Client: The target is DNA-binding protein HU from Nostoc sp.: MNKGELVDAVAEKASVTKKQADAVLTAALETIIEAVSSGDKVTLVGFGSFESRERKAREGRNPKTNEKMEIPATRVPAFSAGKLFREKVAPPKA

The starting antibody Fv, numbered sequentially along each chain, is: VH: QVQLVQSGAEVKKPGASVKVSCKASGYTFTKYLMHWVRQAPGQGLEWIGYIFPNDGQAYYNQKFKNRVTMTRDTSTSTAYMELSRLRSEDTAVYYCARFGYIRKHYVLVMDIWGQGTTLTVSS VL: DIQMTQSPSSLSASVGDRVTITCKASQSLQLLSMNYLNWYQQKPGKAPKLLIYAASILQSGVPSRFSGSGSGTDFTLTISPVQAEDFATYYCQQSLTEYFTFGAGTKLELK

Predicted starting complex, target first:
């Protein structure tokens, strides 16, 4: 499922036009990107949360030369699925 | 009123270090990133790096990595940039700028800048 | 690094003129529908002042004679009509990647 197919499904579910669904979905994604980029956390109760996490500096290898090098510290976006989402995806219990 | 007030001008010899301060007021210091930018005389703007004030993690332009350290003191709402092993080419005005949301549109921008700190590095 | 190319490097204008400054990025600054391109004004001895963000959105308190346009790699700052207080240096800046870069600047001078 690509973004276009998701927009089609959202438009049907919400009884809005594809243009409206596309605009709303795009704005939501942009807002999440901006919030997480500032170090803020976006929590969607019952779904999950988006945040940035530090990845500390560590030793690595240059992918072209295979020589040792320091990989500098950075921050990466992360999603943590909420309990209900995880349970819905999990296989049936025995 | 949101503002950033930087420490005063510095004159240093080659090989020394300098530590510039940037005191924030009028907003929640830990909710905005702090960027540092410099401008050599008659030149354009050059980005140095930024710090997350909430956890103190800093990320630097590779050009400065081994010579620059960014820190902060959340109790005084003050960011610091220290540049070591100074060279005459480090002569510039150094700015701090906060990076955060503009409320109306939730877009991250450098909206508030400090007044600048002039560093002169000369023999 | 994303290289930012401004043109012209300087221009002369009279009060009342319409001026156009261009900024080109070495790669697209668009993520989803947003363009991560900002414009700043800097007067001598002063810090840069944010004019426009997201390519076309005017910062609060900035006069409507300033406008921004463009998308992807090509962006334009327009001042119409130029006022006496607008003689300054203008910088574009990308904020798409974590390593921000600025254009070299465009100096707007009184003719």
């Amino acid at each position: 499922m690509n973004k276009g197919e998701l927009v089609d499904a959202v438009a049907e579910k919400a009884s809005v036009t594809k243009k409206q669904a596309d605009a709303v979905l795009t704005a939501a994604l942009e807002t999440i990107i901006e919030a997480v980029s500032s170090g803020d956390k976006v929590t969607l109760v019952g779904f999950g949360s988006f945040e940035s996490r530090e990845r500390k500096a560590r030793e690595g290898r240059n992918p072209k030369t295979n020589e040792k090098m320091e990989i500098p510290a950075t921050r990466v976006p992360a999603f943590s699925a909420g309990k209900l989402f995880r349970e819905k995806v999990a296989p049936p219990k025995a | 009123q949101v503002q950033l007030v930087q420490s005063g001008a510095e004159v240093k010899k080659p090989g020394a270090s300098v530590k510039v301060s940037c005191k924030a007021s009028g907003y929640t210091f830990t909710k905005y990133l702090m960027h540092w930018v410099r401008q050599a005389p008659g030149q354009g703007l050059e980005w140095i790096g930024y710090i997350f004030p909430n956890d103190g993690q800093a990320y630097y332009n590779q050009k400065f990595k081994n010579r620059v350290t960014m820190t902060r003191d959340t109790s005084t709402s003050t960011a610091y940039m220290e540049l070591s092993r100074l060279r005459s080419e480090d002569t510039a005005v150094y700015y701090c700028a906060r990076f955060g949301y503009i409320r109306k549109h939730y877009v991250l921008v450098m909206d508030i800048w400090g007044q600048g700190t002039t560093l002169t590095v000369s023999s | 690094d994303i290289q930012m190319t401004q043109s012209p490097s300087s221009l002369s204008a009279s009060v009342g003129d319409r001026v156009t400054i261009t900024c080109k990025a070495s790669q697209s600054l668009q993520l989803l529908s947003m363009n991560y391109l900002n414009w700043y004004q800097q007067k001598p001895g002063k810090a840069p002042k944010l004019l426009i963000y997201a390519a076309s959105i005017l910062q609060s308190g900035v006069p409507s004679r300033f406008s921004g346009s463009g998308s992807g790699t090509d962006f334009t700052l327009t001042i119409s009509p130029v006022q006496a207080e607008d003689f300054a240096t203008y910088y574009c800046q990308q904020s798409l990647t974590e390593y921000f870069t600025f254009g070299a600047g465009t100096k707007l001078e009184l003719k």

Consultant: Every structure and effect described here is a computed prediction, not a measurement.

Client: What does heavy Q57S do?

Consultant: Heavy Gln57, in CDR-H2, rests against target Glu54. Predicted binding is about the same, so the start remains the baseline. The serine hydrogen-bonds to target Arg75 and heavy Tyr59 to target Glu54, perhaps an even trade.

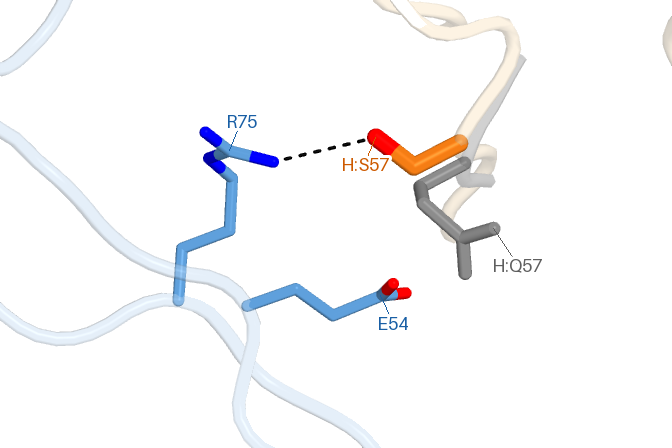
Heavy Q57S beside target Glu54 and Arg75, with the old side chain gray, the new one orange and the target blue. These views use one predicted model apiece and draw its polar contacts as dashes; the description keeps to bonds found in a majority of the models.

Client: And light M34R?

Consultant: Light Met34, in CDR-L1, lies against target Glu30 and bonds to it through the backbone. No real change is expected, and the baseline stays. Arginine adds salt bridges to target Glu30 and Glu34, but stripping water from those charges may cancel the gain.

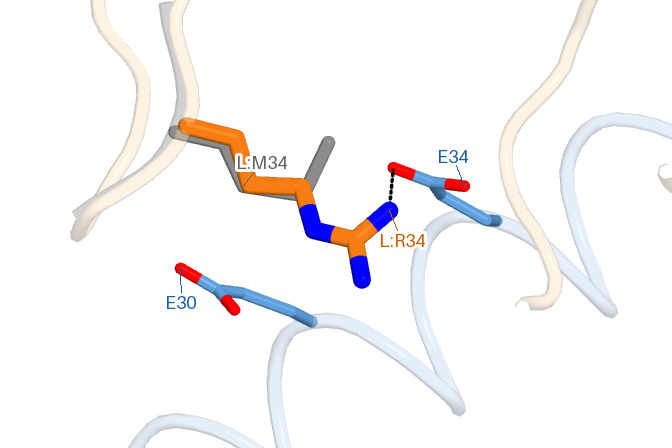
Light M34R with target Glu30 and Glu34.

Client: How does heavy Y101L fare?

Consultant: Heavy Tyr101, in CDR-H3, covers target Glu34, Ala35 and Ser38 and hydrogen-bonds to that alanine's backbone. The mutant is expected to bind about equally well and is not kept. Leucine still meets target Glu34 and Ala35, suggesting the ring and hydroxyl are dispensable.

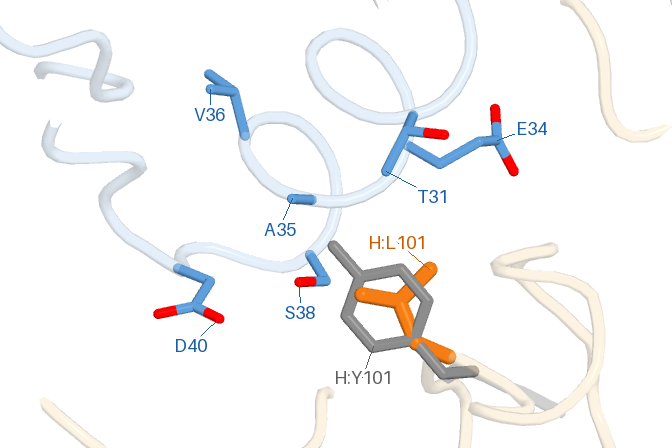
Heavy Y101L near target Glu34, Ala35 and Ser38.

Client: What about heavy Y59N?

Consultant: Heavy Tyr59, in CDR-H2, lies across target Ala73, Thr74 and Arg75. This mutant is expected to be a far weaker binder. No reliable pose emerges, though a small amide plausibly cannot replace the ring's broad surface.

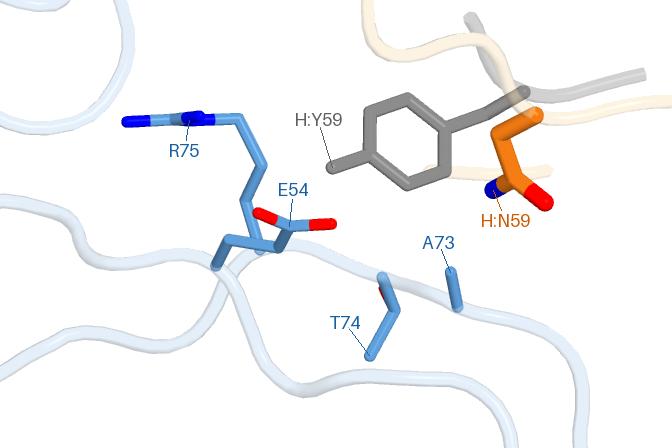
Heavy Y59N with target Glu54, Ala73, Thr74 and Arg75.

Client: What happens with light S33R?

Consultant: Light Ser33, in CDR-L1, hydrogen-bonds to target Glu30 through both backbone and side chain. The expected effect is neutral, leaving the baseline alone. Arginine keeps the backbone bond and reaches target Thr26, while its salt bridge to target Glu30 probably just replaces the hydroxyl's bond.

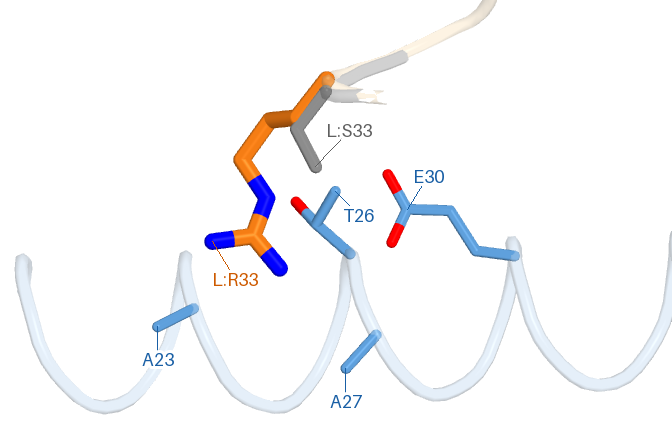
Light S33R near target Thr26 and Glu30.

Client: And heavy L108H?

Consultant: Heavy Leu108, in CDR-H3, sits against target Glu34, Ser37 and Ser38, its backbone bonded to the glutamate. The mutation is expected to hurt. Histidine adds hydrogen bonds to target Glu34 and Ser38, but contact with target Ser37 goes, and heavy Tyr101 and light Tyr36 lose some packing. The polar bonds apparently do not repay the poorer fit.

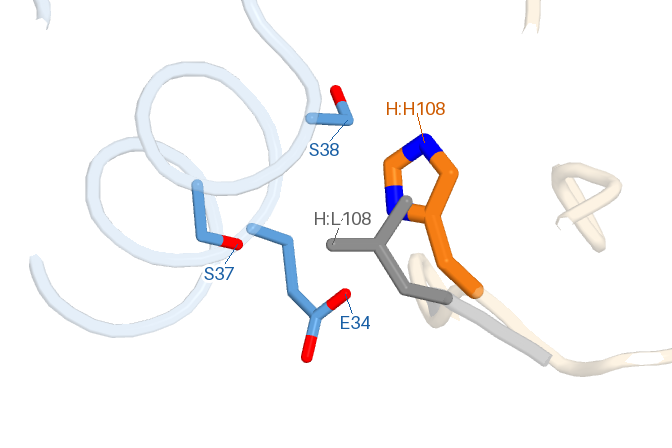
Heavy L108H with target Glu34, Ser37 and Ser38.

Client: What does light E98Y do?

Consultant: Light Glu98, in CDR-L3, only grazes target Thr74. A weaker binder is expected. Tyrosine leans on target Ser37 and bonds to its backbone, while heavy Leu108 loses that serine and heavy Tyr101 loses target Ala35. The ring may displace useful neighbors.

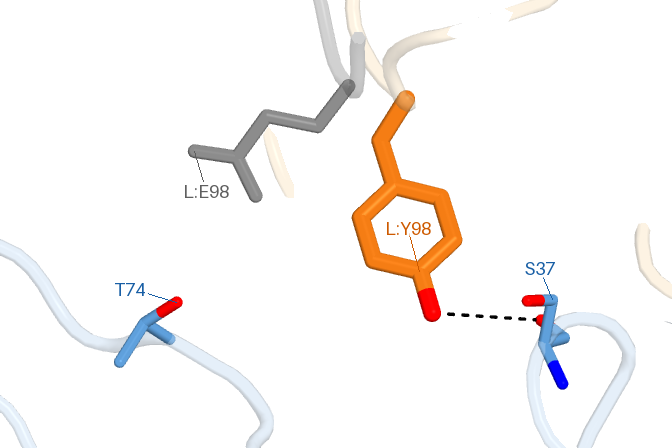
Light E98Y with target Ser37 and Thr74.

Client: How about heavy Y101I?

Consultant: This again replaces the tyrosine over target Glu34, Ala35 and Ser38. The mutant is expected to be a stronger binder and becomes the baseline. Isoleucine contacts target Glu34 and Ser38, and heavy Tyr106 settles onto target Glu34 and Ala35. Since leucine is neutral here, shape probably matters: branching near the backbone may make room for that neighboring ring.

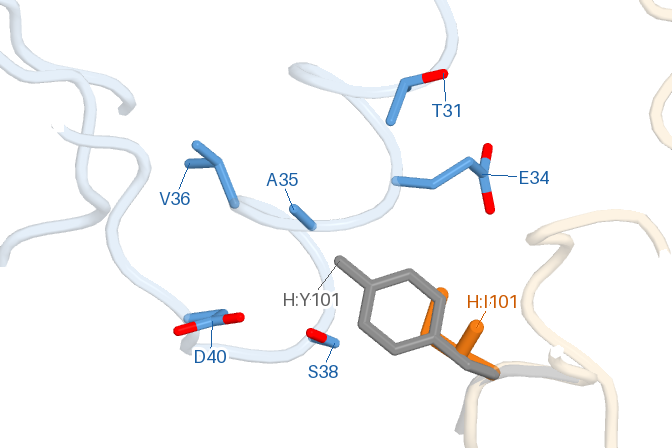
Heavy Y101I near target Glu34, Ala35 and Ser38.

Client: What of heavy F52Q, Q57R and I101N with light Y36H?

Consultant: Heavy Phe52, in CDR-H2, touches target Gly39 and Arg75; heavy Gln57 meets target Glu54; heavy Ile101 meets target Glu34 and Ser38. Light Tyr36, in CDR-L1, hydrogen-bonds to target Glu34. The combination is expected to hurt greatly, with no dependable pose. Lost nonpolar packing is a plausible cause, but no single mutation can be blamed.

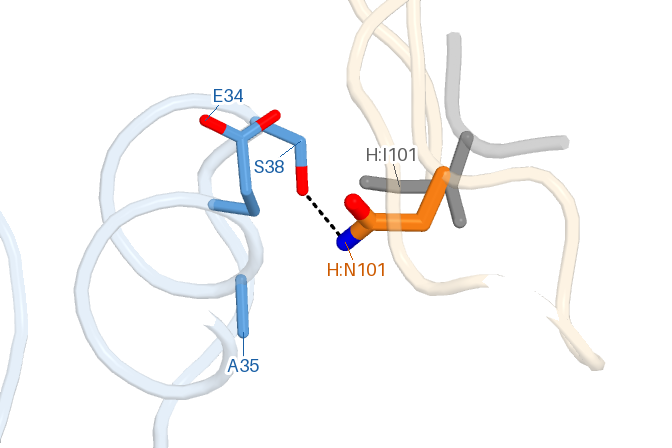
Heavy I101N with target Glu34, Ala35 and Ser38.

Client: And heavy K104E and V107I with light S33T and M34R?

Consultant: In CDR-H3, heavy Lys104 has no lasting target contact and heavy Val107 brushes target Glu34. Both light residues hold target Glu30. The set is expected to help slightly, and all four enter the baseline. Heavy Glu104 stays free, heavy Ile107 presses on target Glu34, light Thr33 keeps both hydrogen bonds, and light Arg34 forms a salt bridge with target Glu30. Packing or charge pairing could contribute, though light M34R alone is neutral in the starting design.

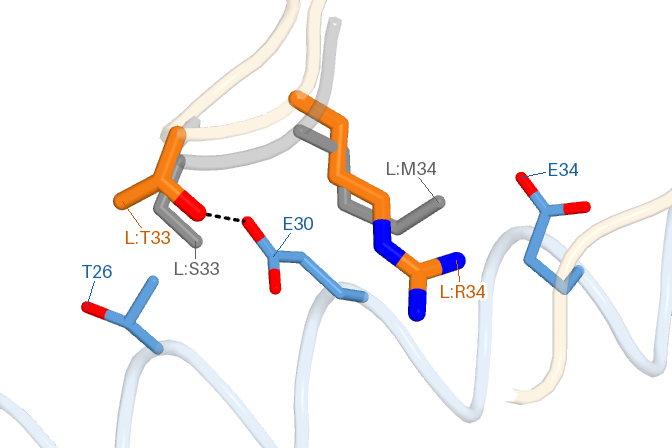
Light S33T and M34R with target Thr26, Glu30 and Glu34.

Client: What does heavy N54K do?

Consultant: Heavy Asn54, in CDR-H2, makes no consistent contact with the target. Predicted binding hardly moves, so the baseline stands. Lysine finds no partner either, which probably explains it.

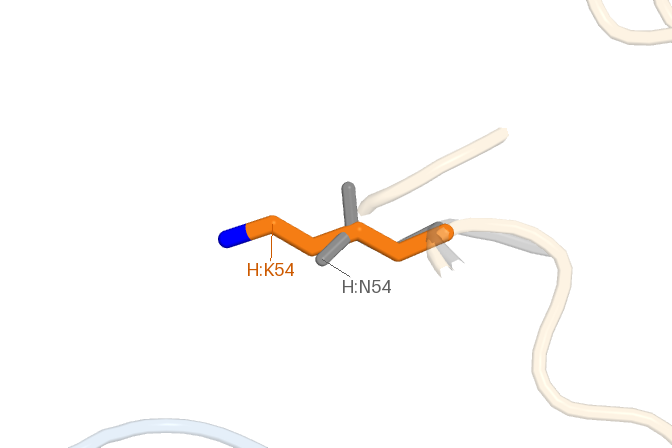
Heavy N54K, with no target residue near enough to draw.

Client: And light L32Y?

Consultant: Light Leu32, in CDR-L1, nestles against target Leu29 and Glu30. The mutant is expected to be a weaker binder. Tyrosine additionally reaches target Thr26 and Ile33, while heavy Tyr59 loses a hydrogen bond to target Glu54. The local contacts do not explain the decline, though extra bulk may shift the antibody.

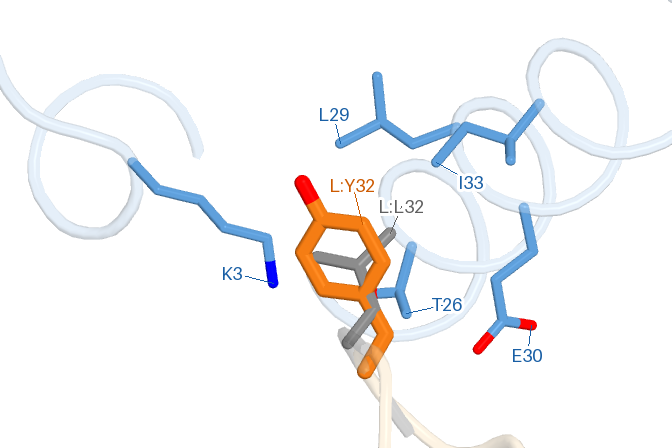
Light L32Y near target Thr26, Leu29, Glu30 and Ile33.

Client: How about heavy L33N and I101L with light Q59Y and E98P?

Consultant: Heavy Leu33, in CDR-H1, and heavy Ile101 both touch target Ser38. Light Gln59, in CDR-L2, has no regular partner, and light Glu98 skims target Thr74 and Arg75. Together the mutations are expected to hurt. Heavy Asn33 only brushes target Ser37, and the other three hold nothing steadily. Lost packing around target Ser38 may matter, but the effects cannot be separated.

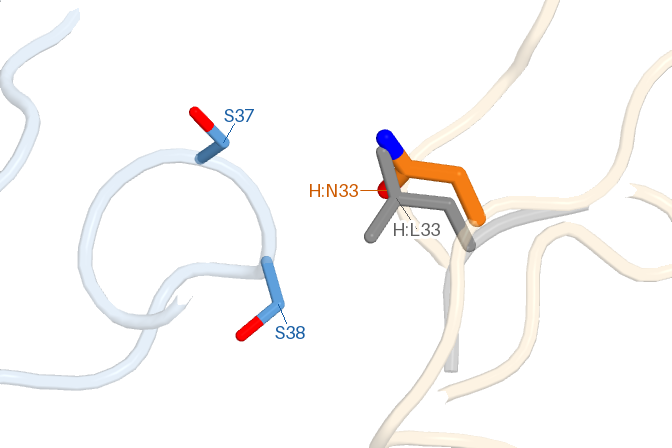
Heavy L33N with target Ser37 and Ser38.

Client: What happens with heavy F52L?

Consultant: Heavy Phe52 rests on target Gly39 and Arg75. A slightly stronger binder is expected, and it becomes the baseline. Leucine still touches target Arg75, which gains a hydrogen bond with heavy Tyr50 but loses one with heavy Tyr59 and its salt bridge with heavy Asp55. The smaller side chain may let that arginine settle more comfortably.

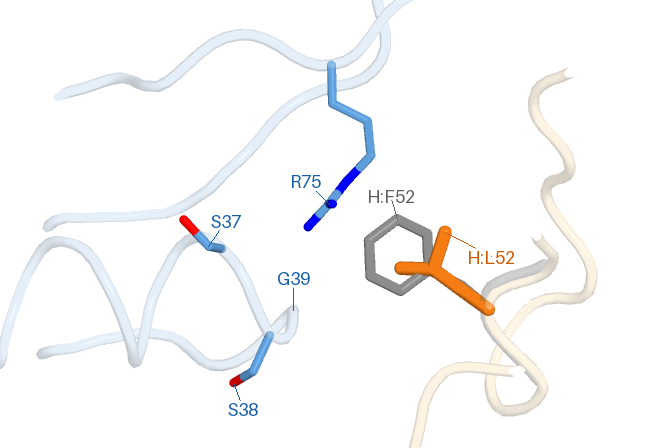
Heavy F52L near target Gly39 and Arg75.

Client: And heavy Y50Q and Y106H with light L31I and T33N?

Consultant: Heavy Tyr50, in CDR-H2, bonds to target Arg75, and heavy Tyr106, in CDR-H3, covers target Thr31, Glu34 and Ala35. In CDR-L1, light Leu31 meets target Ile33 and light Thr33 holds target Glu30. This is expected to be a much weaker binder. Its placement is uncertain, perhaps because several anchors change at once.

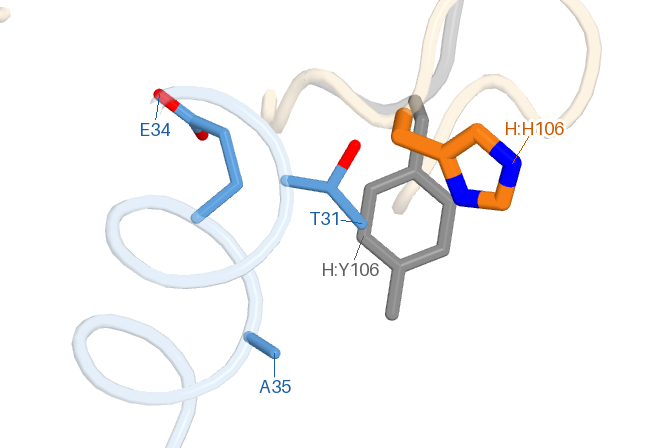
Heavy Y106H with target Thr31, Glu34 and Ala35.

Client: What about heavy I107Y?

Consultant: Heavy Ile107 leans on target Glu34. The mutation is expected to hurt slightly. Tyrosine scarcely reaches that glutamate, so a compact branched side chain seems to fit better.

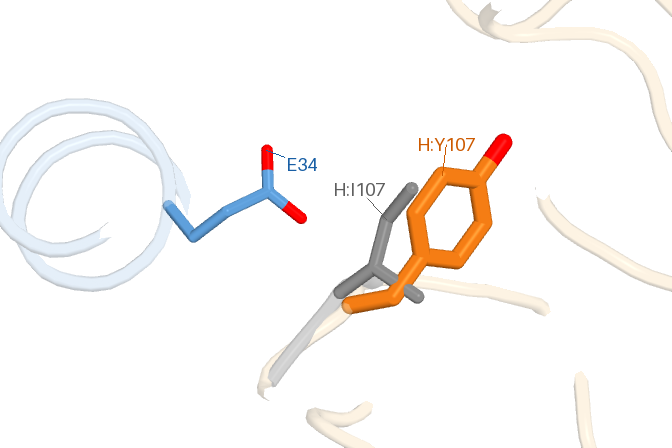
Heavy I107Y with target Glu34.

Client: How do heavy Y59L and Y106K fare with light L31H and L32K?

Consultant: Heavy Tyr59 spans target Glu54 and Ala73 through Arg75, while the other three line the target helix between Leu29 and Ala35. A far weaker binder is expected, and no trustworthy pose results. Losing packing on both patches is a likely cause, with each mutation's share unknown.

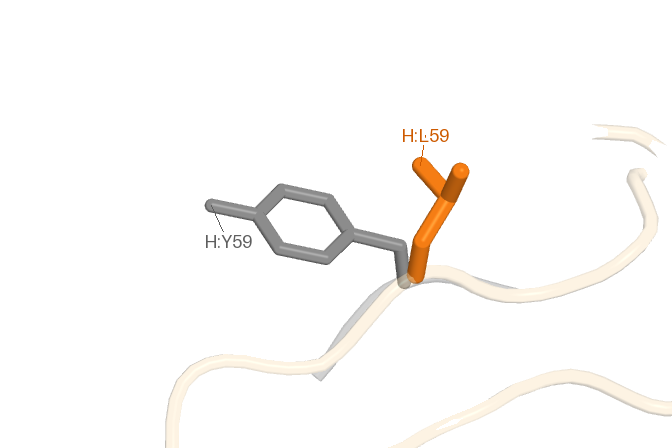
Heavy Y59L, with the old binder laid onto the new pose and no target residue near enough to draw.

Client: And heavy Y59N on the present baseline?

Consultant: The tyrosine covers target Glu54, Ala73, Thr74 and Arg75. Again the mutation is expected to hurt badly. Asparagine merely grazes the latter three, and heavy Leu33, Leu52 and Gln62 lose contacts too, suggesting the ring steadies the surrounding interface.

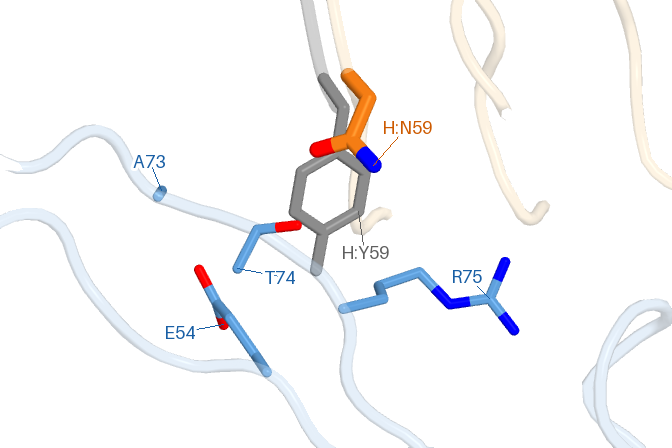
Heavy Y59N beside target Glu54, Ala73, Thr74 and Arg75.

Client: What does heavy Q57N do?

Consultant: Heavy Gln57 now touches and hydrogen-bonds to target Glu54. Expected binding is essentially unchanged, and glutamine stays. The shorter amide hardly reaches the glutamate. With serine also tolerated, that contact seems to matter little.

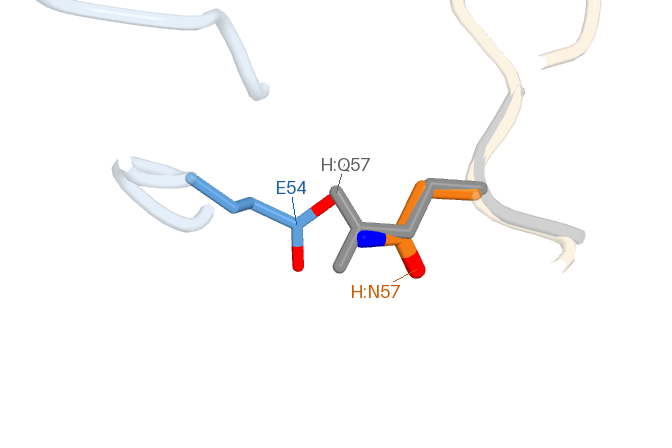
Heavy Q57N with target Glu54.

Client: Which design is best overall?

Consultant: The one carrying heavy F52L, Y101I, K104E and V107I with light S33T and M34R. It is expected to be a far stronger binder than the start, with moderate confidence in its modelled interface: VH: QVQLVQSGAEVKKPGASVKVSCKASGYTFTKYLMHWVRQAPGQGLEWIGYILPNDGQAYYNQKFKNRVTMTRDTSTSTAYMELSRLRSEDTAVYYCARFGIIREHYILVMDIWGQGTTLTVSS VL: DIQMTQSPSSLSASVGDRVTITCKASQSLQLLTRNYLNWYQQKPGKAPKLLIYAASILQSGVPSRFSGSGSGTDFTLTISPVQAEDFATYYCQQSLTEYFTFGAGTKLELK

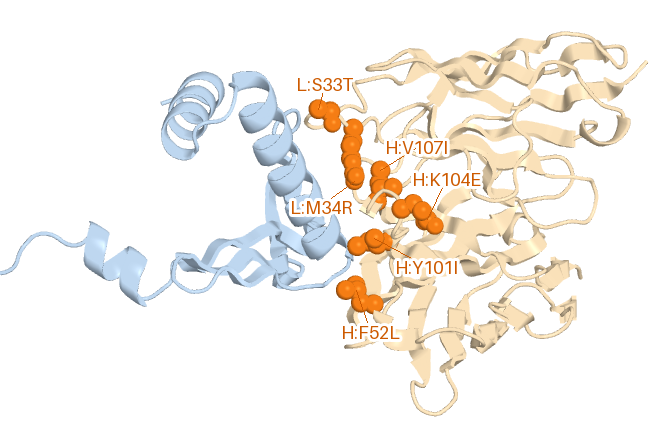
The final complex, target pale blue and binder pale orange, with side chains that differ from the start as orange spheres.

Client: What does this target want from a binder?

Consultant: The predictions favor holding two patches. Around target Ala73 to Arg75, they want the broad ring of heavy Tyr59, with a slight preference for leucine at heavy 52 alongside heavy Tyr50's hydrogen bond. Heavy 54 and 57 look tolerant.

Along the target helix, they favor branched nonpolar side chains: isoleucine at heavy 101 and, less firmly, heavy 107, and leucine at heavy 108 and light 32, with heavy Tyr106 packed alongside. Target Glu30 and Glu34 take hydrogen bonds from light Thr33 and Tyr36 and accept light Arg34's charge, although added salt bridges alone bring no predicted gain.

They disfavor shrinking heavy Tyr59, putting rings at heavy 107 or 108 or light 32 or 98, and swapping several packing residues for polar ones at once.